The nanobody covered a largely helical patch, with its adjoining loops, on the TrpR-related protein YerC/YecD from unclassified Bacillota. Aromatic and aliphatic side chains lay there alongside charged ones. All structures and outcomes here were computed, with each verdict resting on a model of the complex and none on an experiment.

Target sequence, possibly one domain of the protein: MDDKYLMLYEAFLTCESQDEIRVFLEDVCTYKEIEAMADRLWVARLLSAGYTYEHIEKMTSISSATISRVNRCLIKGNGGYRNVLEKSGTK

Starting nanobody (VHH): QVQLQESGGGLVQAGGSLRLSCAASGSLARFPIAGWYRQAPGKQRELVAAIDNDGFKYYANSVKGRFTISRDNAANTVYLQMNSLKPEDTAVYYCNVNRPVPGGRIEEYWGQGTQVTVSS

Computed backbone of the complex, before any changes:
């Protein structure tokens, strides 16, 4: 693995609070990049709760393409969404 | 069946604040998602804010940092605190609750709406 990716992952592990993560993301990412990540996580949460593509699209105005991509990652991805959603205490 | 009644709308000058309330006639806790939508004249109804039973919140970009949604399941009420109001916030504001039900359907209910008018 390239050292720069390890350095990025280690930087996140160094953050000890939401405030530290927020400040790090604000320095490293554009506002639109942060917003896209937040939207995708919200979509993943709604899909896991049993909401349909149609309802999520109407409720949030997030595109069907984004919703479909998030669903594929929930089902066939690397488990990133599932792990975070389970650890956040949502059953 | 649940009925929703919004209150707290009105006329306010730009920069001002309003607090909207939405009273549910039944158990709010049965609905994982509650939210506020708005519709300005000639425009489509759009999401303003949503909140789930765990307290996770979602806001439209146009209201982030200015509006705060909350829910009190014991009081069967959803709130929208609206600060730093702008003329572009002028709209009818609608309360919504919804939940998935068997058969791949979403059960949802809407209030009648409350007018918010922000003068410049």
């Amino acid at each position: 693995m390239d050292d720069k990716y390890l350095m990025l992952y280690e930087a996140f592990l160094t953050c000890e609070s939401q405030d530290e993560i927020r400040v790090f993301l604000e320095d490293v990412c554009t506002y639109k990049e942060i917003e896209a990540m937040a939207d995708r996580l919200w979509v993943a949460r709604l899909l896991s709760a049993g909401y349909t593509y149609e309802h999520i699209e109407k409720m949030t105005s997030i595109s069907s393409a984004t919703i479909s991509r998030v669903n594929r990652c929930l089902i066939k991805g690397n488990g990133g969404y599932r792990n975070v959603l389970e650890k956040s205490g949502t059953k | 069946q649940v009925q929703l009644q919004e209150s707290g709308g009105g006329l306010v000058q730009a920069g001002g604040s309003l607090r909207l309330s939405c009273a549910a006639s039944g158990s709010l806790a049965r609905f994982p998602i509650a939210g506020w939508y708005r519709q300005a004249p000639g425009k489509q109804r759009e999401l303003v804010a949503a909140i789930d039973n765990d307290g996770f919140k979602y806001y439209a970009n146009s209201v982030k940092g200015r509006f705060t949604i909350s829910r009190d399941n014991a009081a069967n009420t959803v709130y929208l605190q609206m600060n730093s109001l702008k003329p572009e916030d002028t709209a009818v504001y609608y309360c919504n609750v919804n939940r998935p039900v068997p058969g791949g359907r979403i059960e949802e209910y809407w209030g009648q709406g409350t007018q918010v008018t922000v003068s410049s």

Numbering ran sequentially along each chain and followed no antibody scheme. At the outset, the binder's CDR2 faced the target's Trp42 and Arg45, its CDR3 lay against Tyr51 and His55, its CDR1 reached Leu46 and Tyr51, and its framework touched Met59. All changes were to the binder, and each candidate was built on and compared with the best design so far.

The first candidate combined p.Asp52Gly in CDR2 with p.Asn98Gly and p.Ile106Met in CDR3, and it ranked lower. Asp52 had formed a salt bridge with the target's Arg45, Asn98 had hydrogen-bonded to Tyr51, and Ile106 had rested against Tyr51 and His55. The variant could not be placed reliably, perhaps because the glycines removed side chains from both ends of the site.

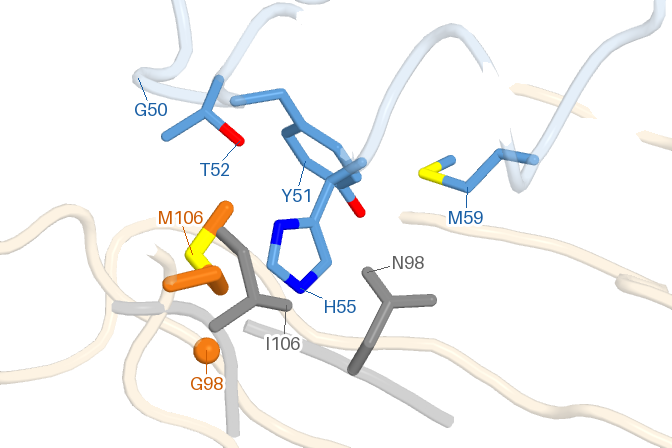
Binder changes p.Ile106Met and p.Asn98Gly near the target's Tyr51 and His55, with old side chains gray, new ones orange and target residues blue. The close-ups each come from a single predicted structure, whose polar contacts are dashed; only those that persist from model to model count as bonds in the text.

Pairing p.Asn98Gly with p.Pro100Tyr underperformed in silico. The binder's Pro100 had sat against the target's Gly50 and Tyr51, and no dependable binding geometry emerged for the variant. Losing both a rigid proline and a hydrogen-bonding amide may have loosened CDR3.

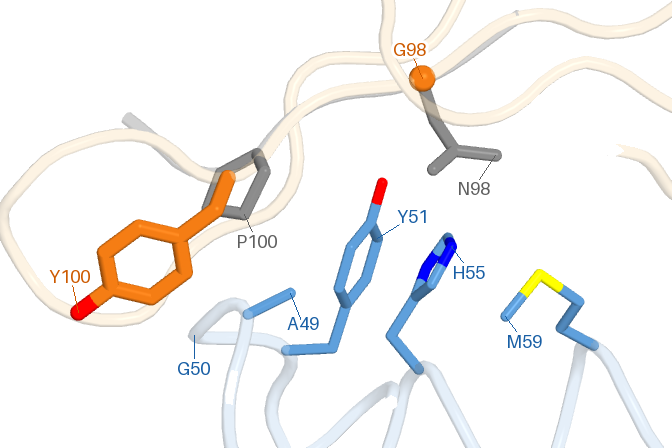
Changes p.Pro100Tyr and p.Asn98Gly, laid onto the earlier pose beside the target's Gly50 and Tyr51.

With p.Pro32Ile in CDR1 and p.Asp52Leu in CDR2, predicted binding was improved. Ile32 settled against the target's Tyr51, which proline had only grazed. Leu52 gave up the salt bridge but lay against Trp42 and Arg45, whose ring and aliphatic stem offer nonpolar surface. That packing apparently outweighed contacts lost elsewhere with Leu46, His55 and Met59. Both changes were carried forward.

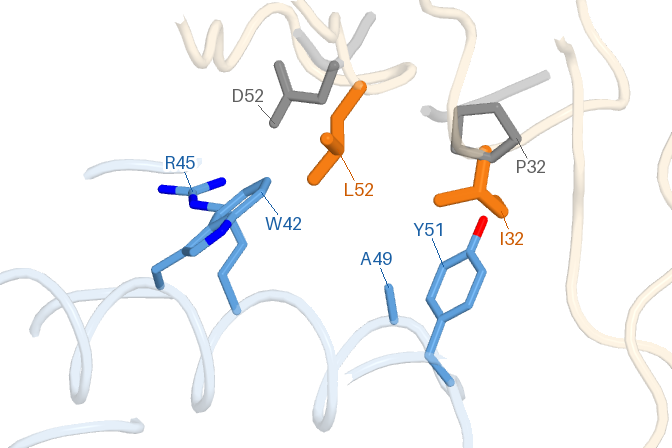
Changes p.Asp52Leu and p.Pro32Ile with the target's Trp42, Arg45 and Tyr51.

The CDR2 changes p.Ala50Tyr, p.Gly55Arg and p.Phe56Tyr ranked far higher. Ala50 had by then no consistent contact, whereas Tyr50 packed against the target's Trp42 and Met59 and hydrogen-bonded to Trp42 and the Met59 backbone. Arg55 only brushed Ser88, and Tyr56 kept phenylalanine's contacts with Trp42 and Arg45. Elsewhere, Leu52 reached the target's Leu46 and Pro100 reached Ala49, while Asp54 lost its salt bridge to Arg45. Filling space with a ring that also hydrogen-bonds seemed the likeliest benefit, although Tyr50 was not tested alone. All three changes were kept.

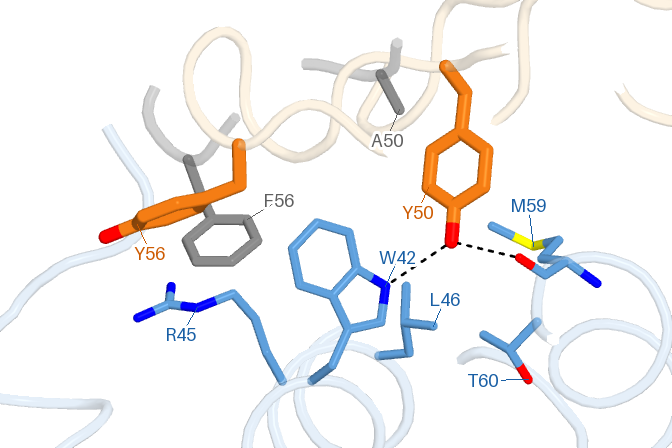
Changes p.Ala50Tyr and p.Phe56Tyr among the target's Trp42, Arg45 and Met59.

Predicted binding was essentially unchanged by p.Gly104Thr and p.Ile106Leu in CDR3. Thr104 made fuller contact with the target's Thr52, and Leu106 touched His55 as well as Tyr51. However, Asn98 lost its backbone hydrogen bond to Tyr51 and Pro100 left Ala49, so gains and losses may have cancelled. The pair was not adopted.

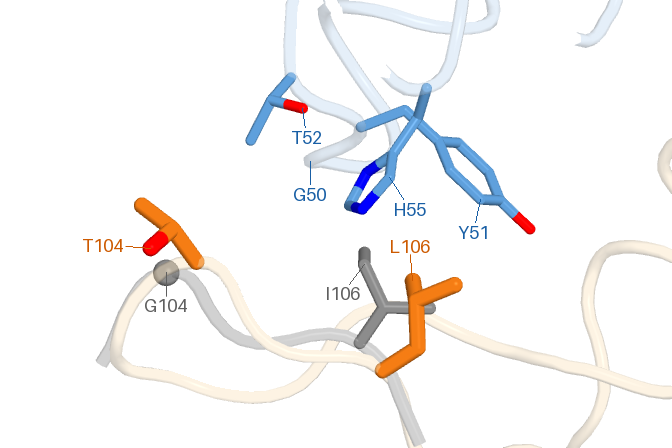
Changes p.Ile106Leu and p.Gly104Thr beside the target's Tyr51, Thr52 and His55.

Introducing p.Arg55His and p.Tyr58Phe into CDR2 was computed to be unfavorable. The binder's His55 lost arginine's faint contact with the target's Ser88. Phe58 stayed on Trp42 but no longer reached Thr60, and Pro100 slipped off Ala49. The tyrosine hydroxyl may have helped seat the ring at this polar edge.

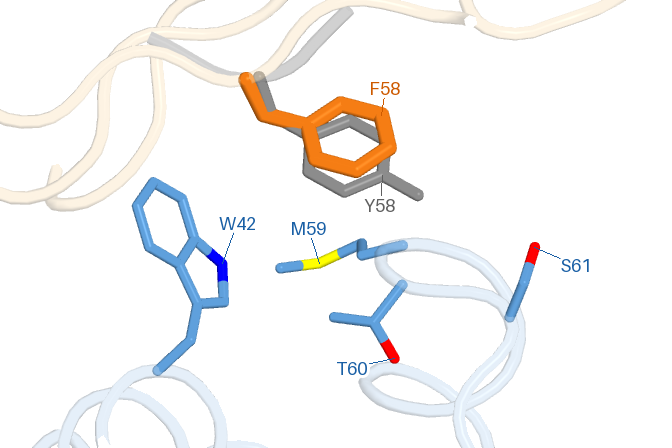
Change p.Tyr58Phe near the target's Trp42, Thr60 and Ser61.

Predicted affinity fell with p.Tyr50Ala, p.Tyr56Phe and p.Tyr58Asn. Alanine gave up all of Tyr50's interactions with the target's Trp42 and Met59, Asn58 kept Trp42 but lost Thr60, and Phe56 packed as tyrosine had. Contacts from Leu47 to Met59 and Pro100 to Ala49 also disappeared. A new hydrogen bond from Arg55 to the Ser88 backbone apparently could not make up for the missing rings.

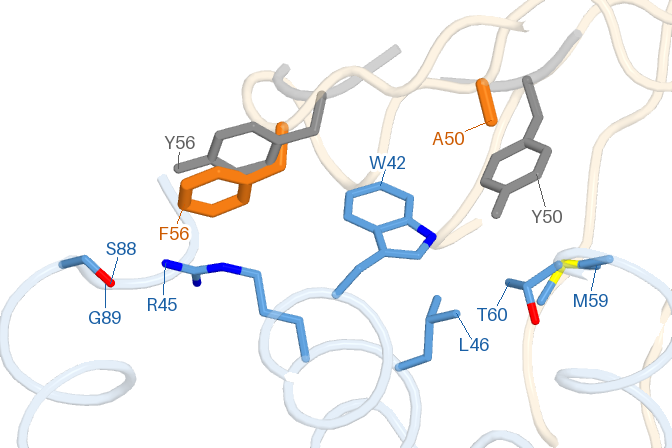
Changes p.Tyr56Phe and p.Tyr50Ala with the target's Trp42, Arg45 and Met59.

A candidate carrying p.Ile33Val, p.Asn53Thr and p.Arg55Ser ranked far lower and had no trustworthy placement. In CDR1, Ile33 had spanned the target's Tyr51 and Met59, while Asn53 and Arg55 had only skimmed Arg45 and Ser88. Valine may have been too short, but the earlier contacts hardly explained so large a drop.

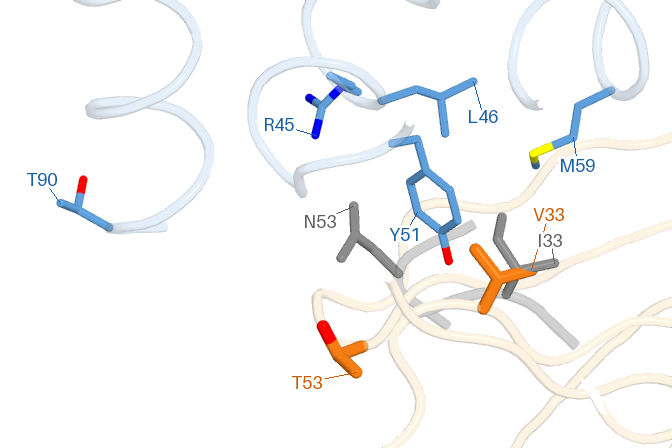
Changes p.Ile33Val and p.Asn53Thr near the target's Arg45, Tyr51 and Met59.

Together, p.Lys57Leu in CDR2 and p.Arg99Val in CDR3 sharply reduced predicted binding, leaving the complex poorly defined. Lys57 had scarcely met the target's Trp42, and the same was true of Arg99 and Tyr51, so direct contacts did not account for the result.

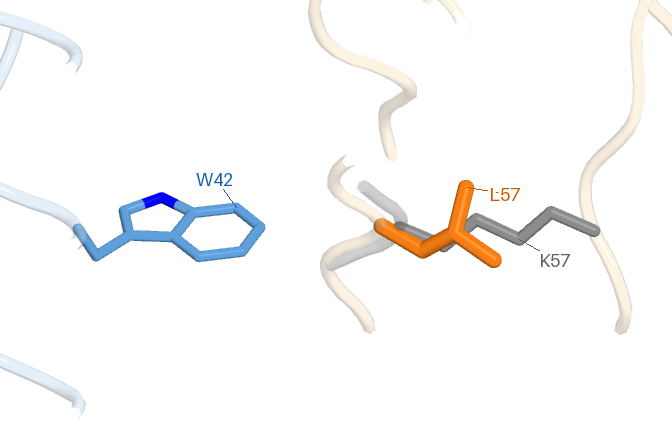
Change p.Lys57Leu, laid onto the earlier pose next to the target's Trp42.

The CDR3 pair p.Asn98Arg and p.Gly104Asp underperformed badly in silico. Asn98 had packed against and hydrogen-bonded to the target's Tyr51, and Gly104 had lightly touched Thr52. No credible arrangement was found, possibly because arginine was too long for the space or aspartate disturbed the loop.

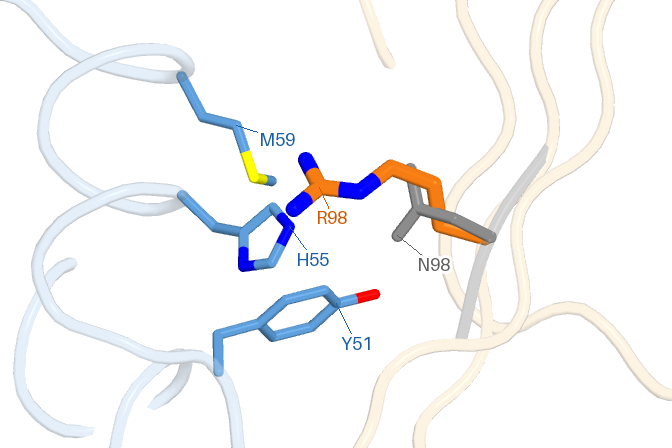
Change p.Asn98Arg, laid onto the earlier pose by the target's Tyr51, His55 and Met59.

Predicted affinity rose with p.Asn53Asp and p.Ile106Leu. Where asparagine had only skimmed the target's Arg45, Asp53 packed against it and formed a salt bridge, and Leu106 again added the target's His55. Tyr58 gained a hydrogen bond to the Ser61 backbone, while Tyr56 left Arg45. Since Leu106 had earlier appeared in a neutral candidate, the charge pairing was the more plausible source of the gain. Both changes entered the best design so far.

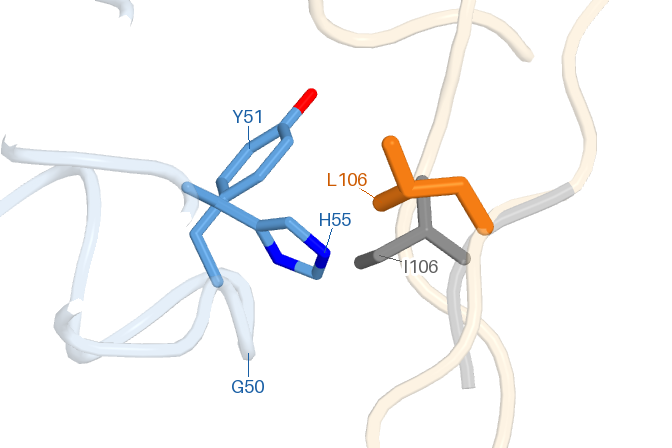
Change p.Ile106Leu against the target's Gly50, Tyr51 and His55.

The combination of p.Asp53His and p.Pro100Gly was computed to be strongly unfavorable, and its position on the target was uncertain. Histidine removed the negative charge facing the target's Arg45, while glycine removed the ring lying across Ala49, Gly50 and Tyr51. Either loss could have been responsible.

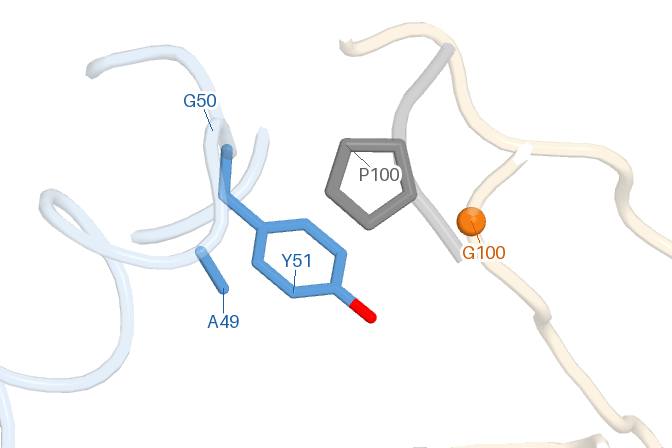
Change p.Pro100Gly, laid onto the earlier pose alongside the target's Ala49, Gly50 and Tyr51.

With p.Asp53Glu and p.Tyr56Gly, the design ranked far lower and found no reliable docking. Glutamate preserved the charge that had paired with the target's Arg45 but lengthened the side chain, and glycine stripped an aromatic ring from Trp42. Keeping an acid at position 53 was thus not enough in this combination.

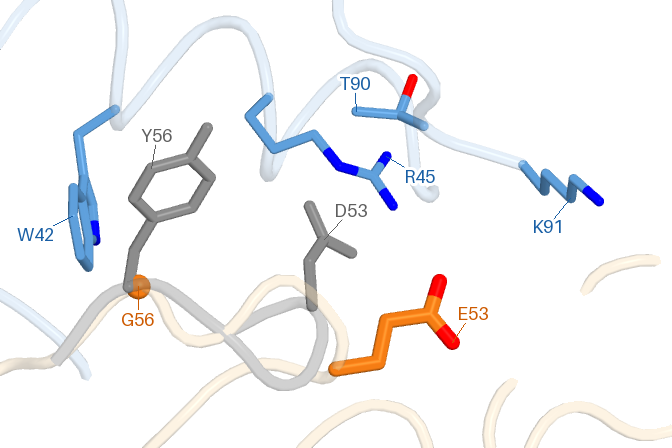
Changes p.Asp53Glu and p.Tyr56Gly, laid onto the earlier pose near the target's Trp42 and Arg45.

Predicted binding dropped steeply with p.Ile32Lys and p.Tyr50Ala. Lys32 still lay against the target's Tyr51, but Ala50 only grazed Trp42 and lost Met59. The Asp53 salt bridge, the Tyr58 hydrogen bond and Pro100's contact with Ala49 also went, although Arg55 gained a hydrogen bond to the Ser88 backbone and Tyr56 to Arg45. The spread of losses suggested that Tyr50 helped position the wider interface.

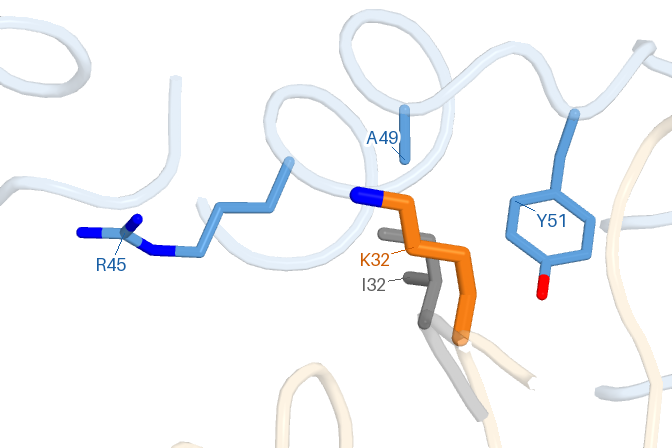
Change p.Ile32Lys beside the target's Arg45, Ala49 and Tyr51.

Combining p.Tyr50Leu and p.Pro100Trp was markedly unfavorable in silico. Leu50 kept the target's Met59 but lost Trp42 and tyrosine's hydrogen bonds, and Trp100 exchanged Ala49 for Thr52. Ile33 and Asn98 gained packing, while Leu47, Leu52 and Tyr58 lost interactions. Nonpolar bulk alone seemed a poor substitute for tyrosine, though the large tryptophan may also have shifted the fit.

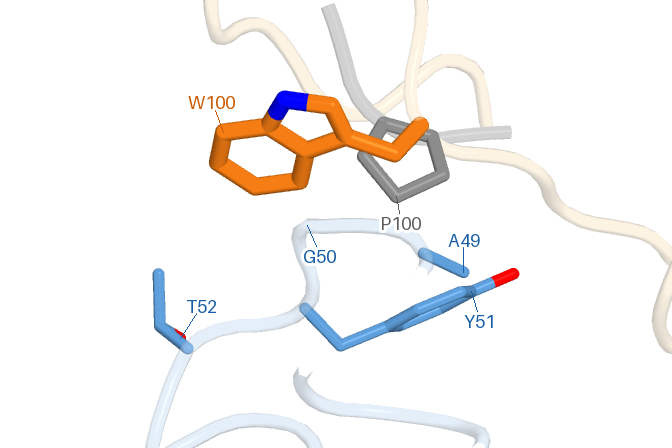
Change p.Pro100Trp with the target's Ala49, Gly50, Tyr51 and Thr52.

For p.Tyr56Asp and p.Tyr58Leu, predicted affinity fell heavily, and the binder had no well-supported position. Both tyrosines had packed against the target's Trp42, with Tyr58 also engaging Thr60 and the Ser61 backbone. Aspartate probably suited the indole poorly, and leucine had no hydroxyl to offer.

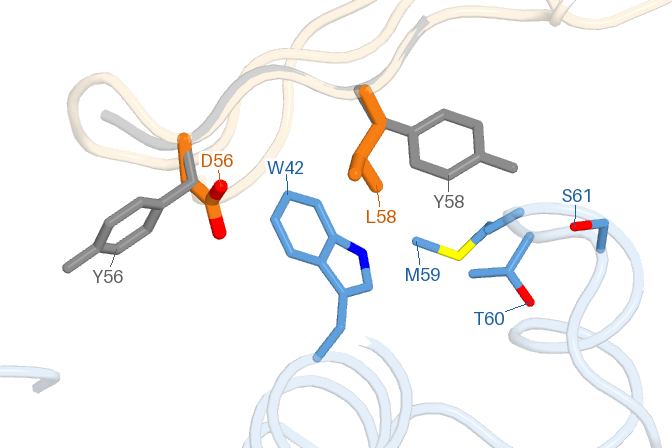
Changes p.Tyr58Leu and p.Tyr56Asp, laid onto the earlier pose around the target's Trp42, Thr60 and Ser61.

The candidate with p.Tyr58His and p.Asn98Leu ranked much lower. His58 remained on the target's Trp42 but lost Thr60 and Ser61, presumably because its reach was shorter. Leu98 packed against Tyr51 and His55 and made a backbone hydrogen bond to Tyr51, but lacked asparagine's side-chain bond. The extra packing apparently did not offset these losses.

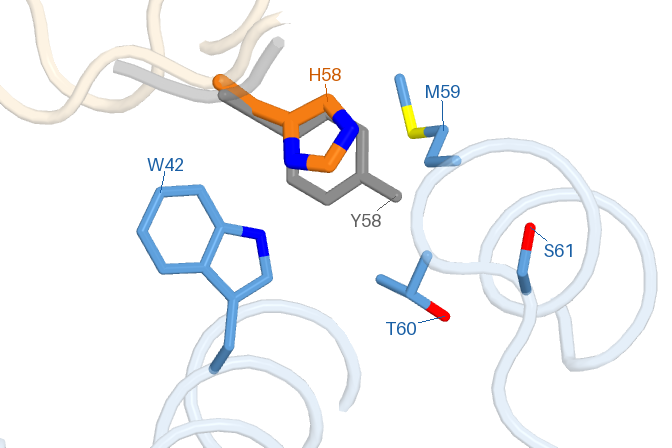
Change p.Tyr58His near the target's Trp42, Thr60 and Ser61.

The best design overall carried p.Pro32Ile, p.Ala50Tyr, p.Asp52Leu, p.Asn53Asp, p.Gly55Arg, p.Phe56Tyr and p.Ile106Leu. It ranked far higher than the start, and its interface was predicted with confidence.

Final nanobody: QVQLQESGGGLVQAGGSLRLSCAASGSLARFIIAGWYRQAPGKQRELVAYILDDRYKYYANSVKGRFTISRDNAANTVYLQMNSLKPEDTAVYYCNVNRPVPGGRLEEYWGQGTQVTVSS

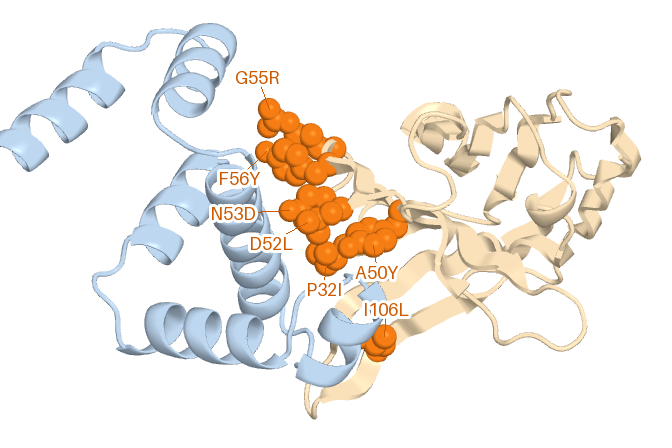
The whole final complex, with the target pale blue, the binder pale orange and side chains that differ from the start shown as orange spheres.

Because changes always came in groups, the preferences at individual positions remained inferences. Around the target's Trp42 and Met59, the predictions favored binder tyrosines at 50 and 58, whose rings packed while their hydroxyls could reach backbone groups, together with an aromatic residue at 56. At Arg45, they favored leucine at 52 for nonpolar packing beside aspartate at 53 for charge pairing. Around Tyr51, they favored aliphatic side chains at 32, 33 and 106, a hydrogen-bonding asparagine at 98 and a compact proline at 100, with framework Leu47 adding cover on Met59.

The predictions argued against replacing Tyr50 or Tyr58 with smaller side chains, placing glycine or a large residue at 98 or 100, and putting glycine or an acid at 56. They also discouraged treating lightly contacting residues such as Lys57 and Arg99 as freely replaceable.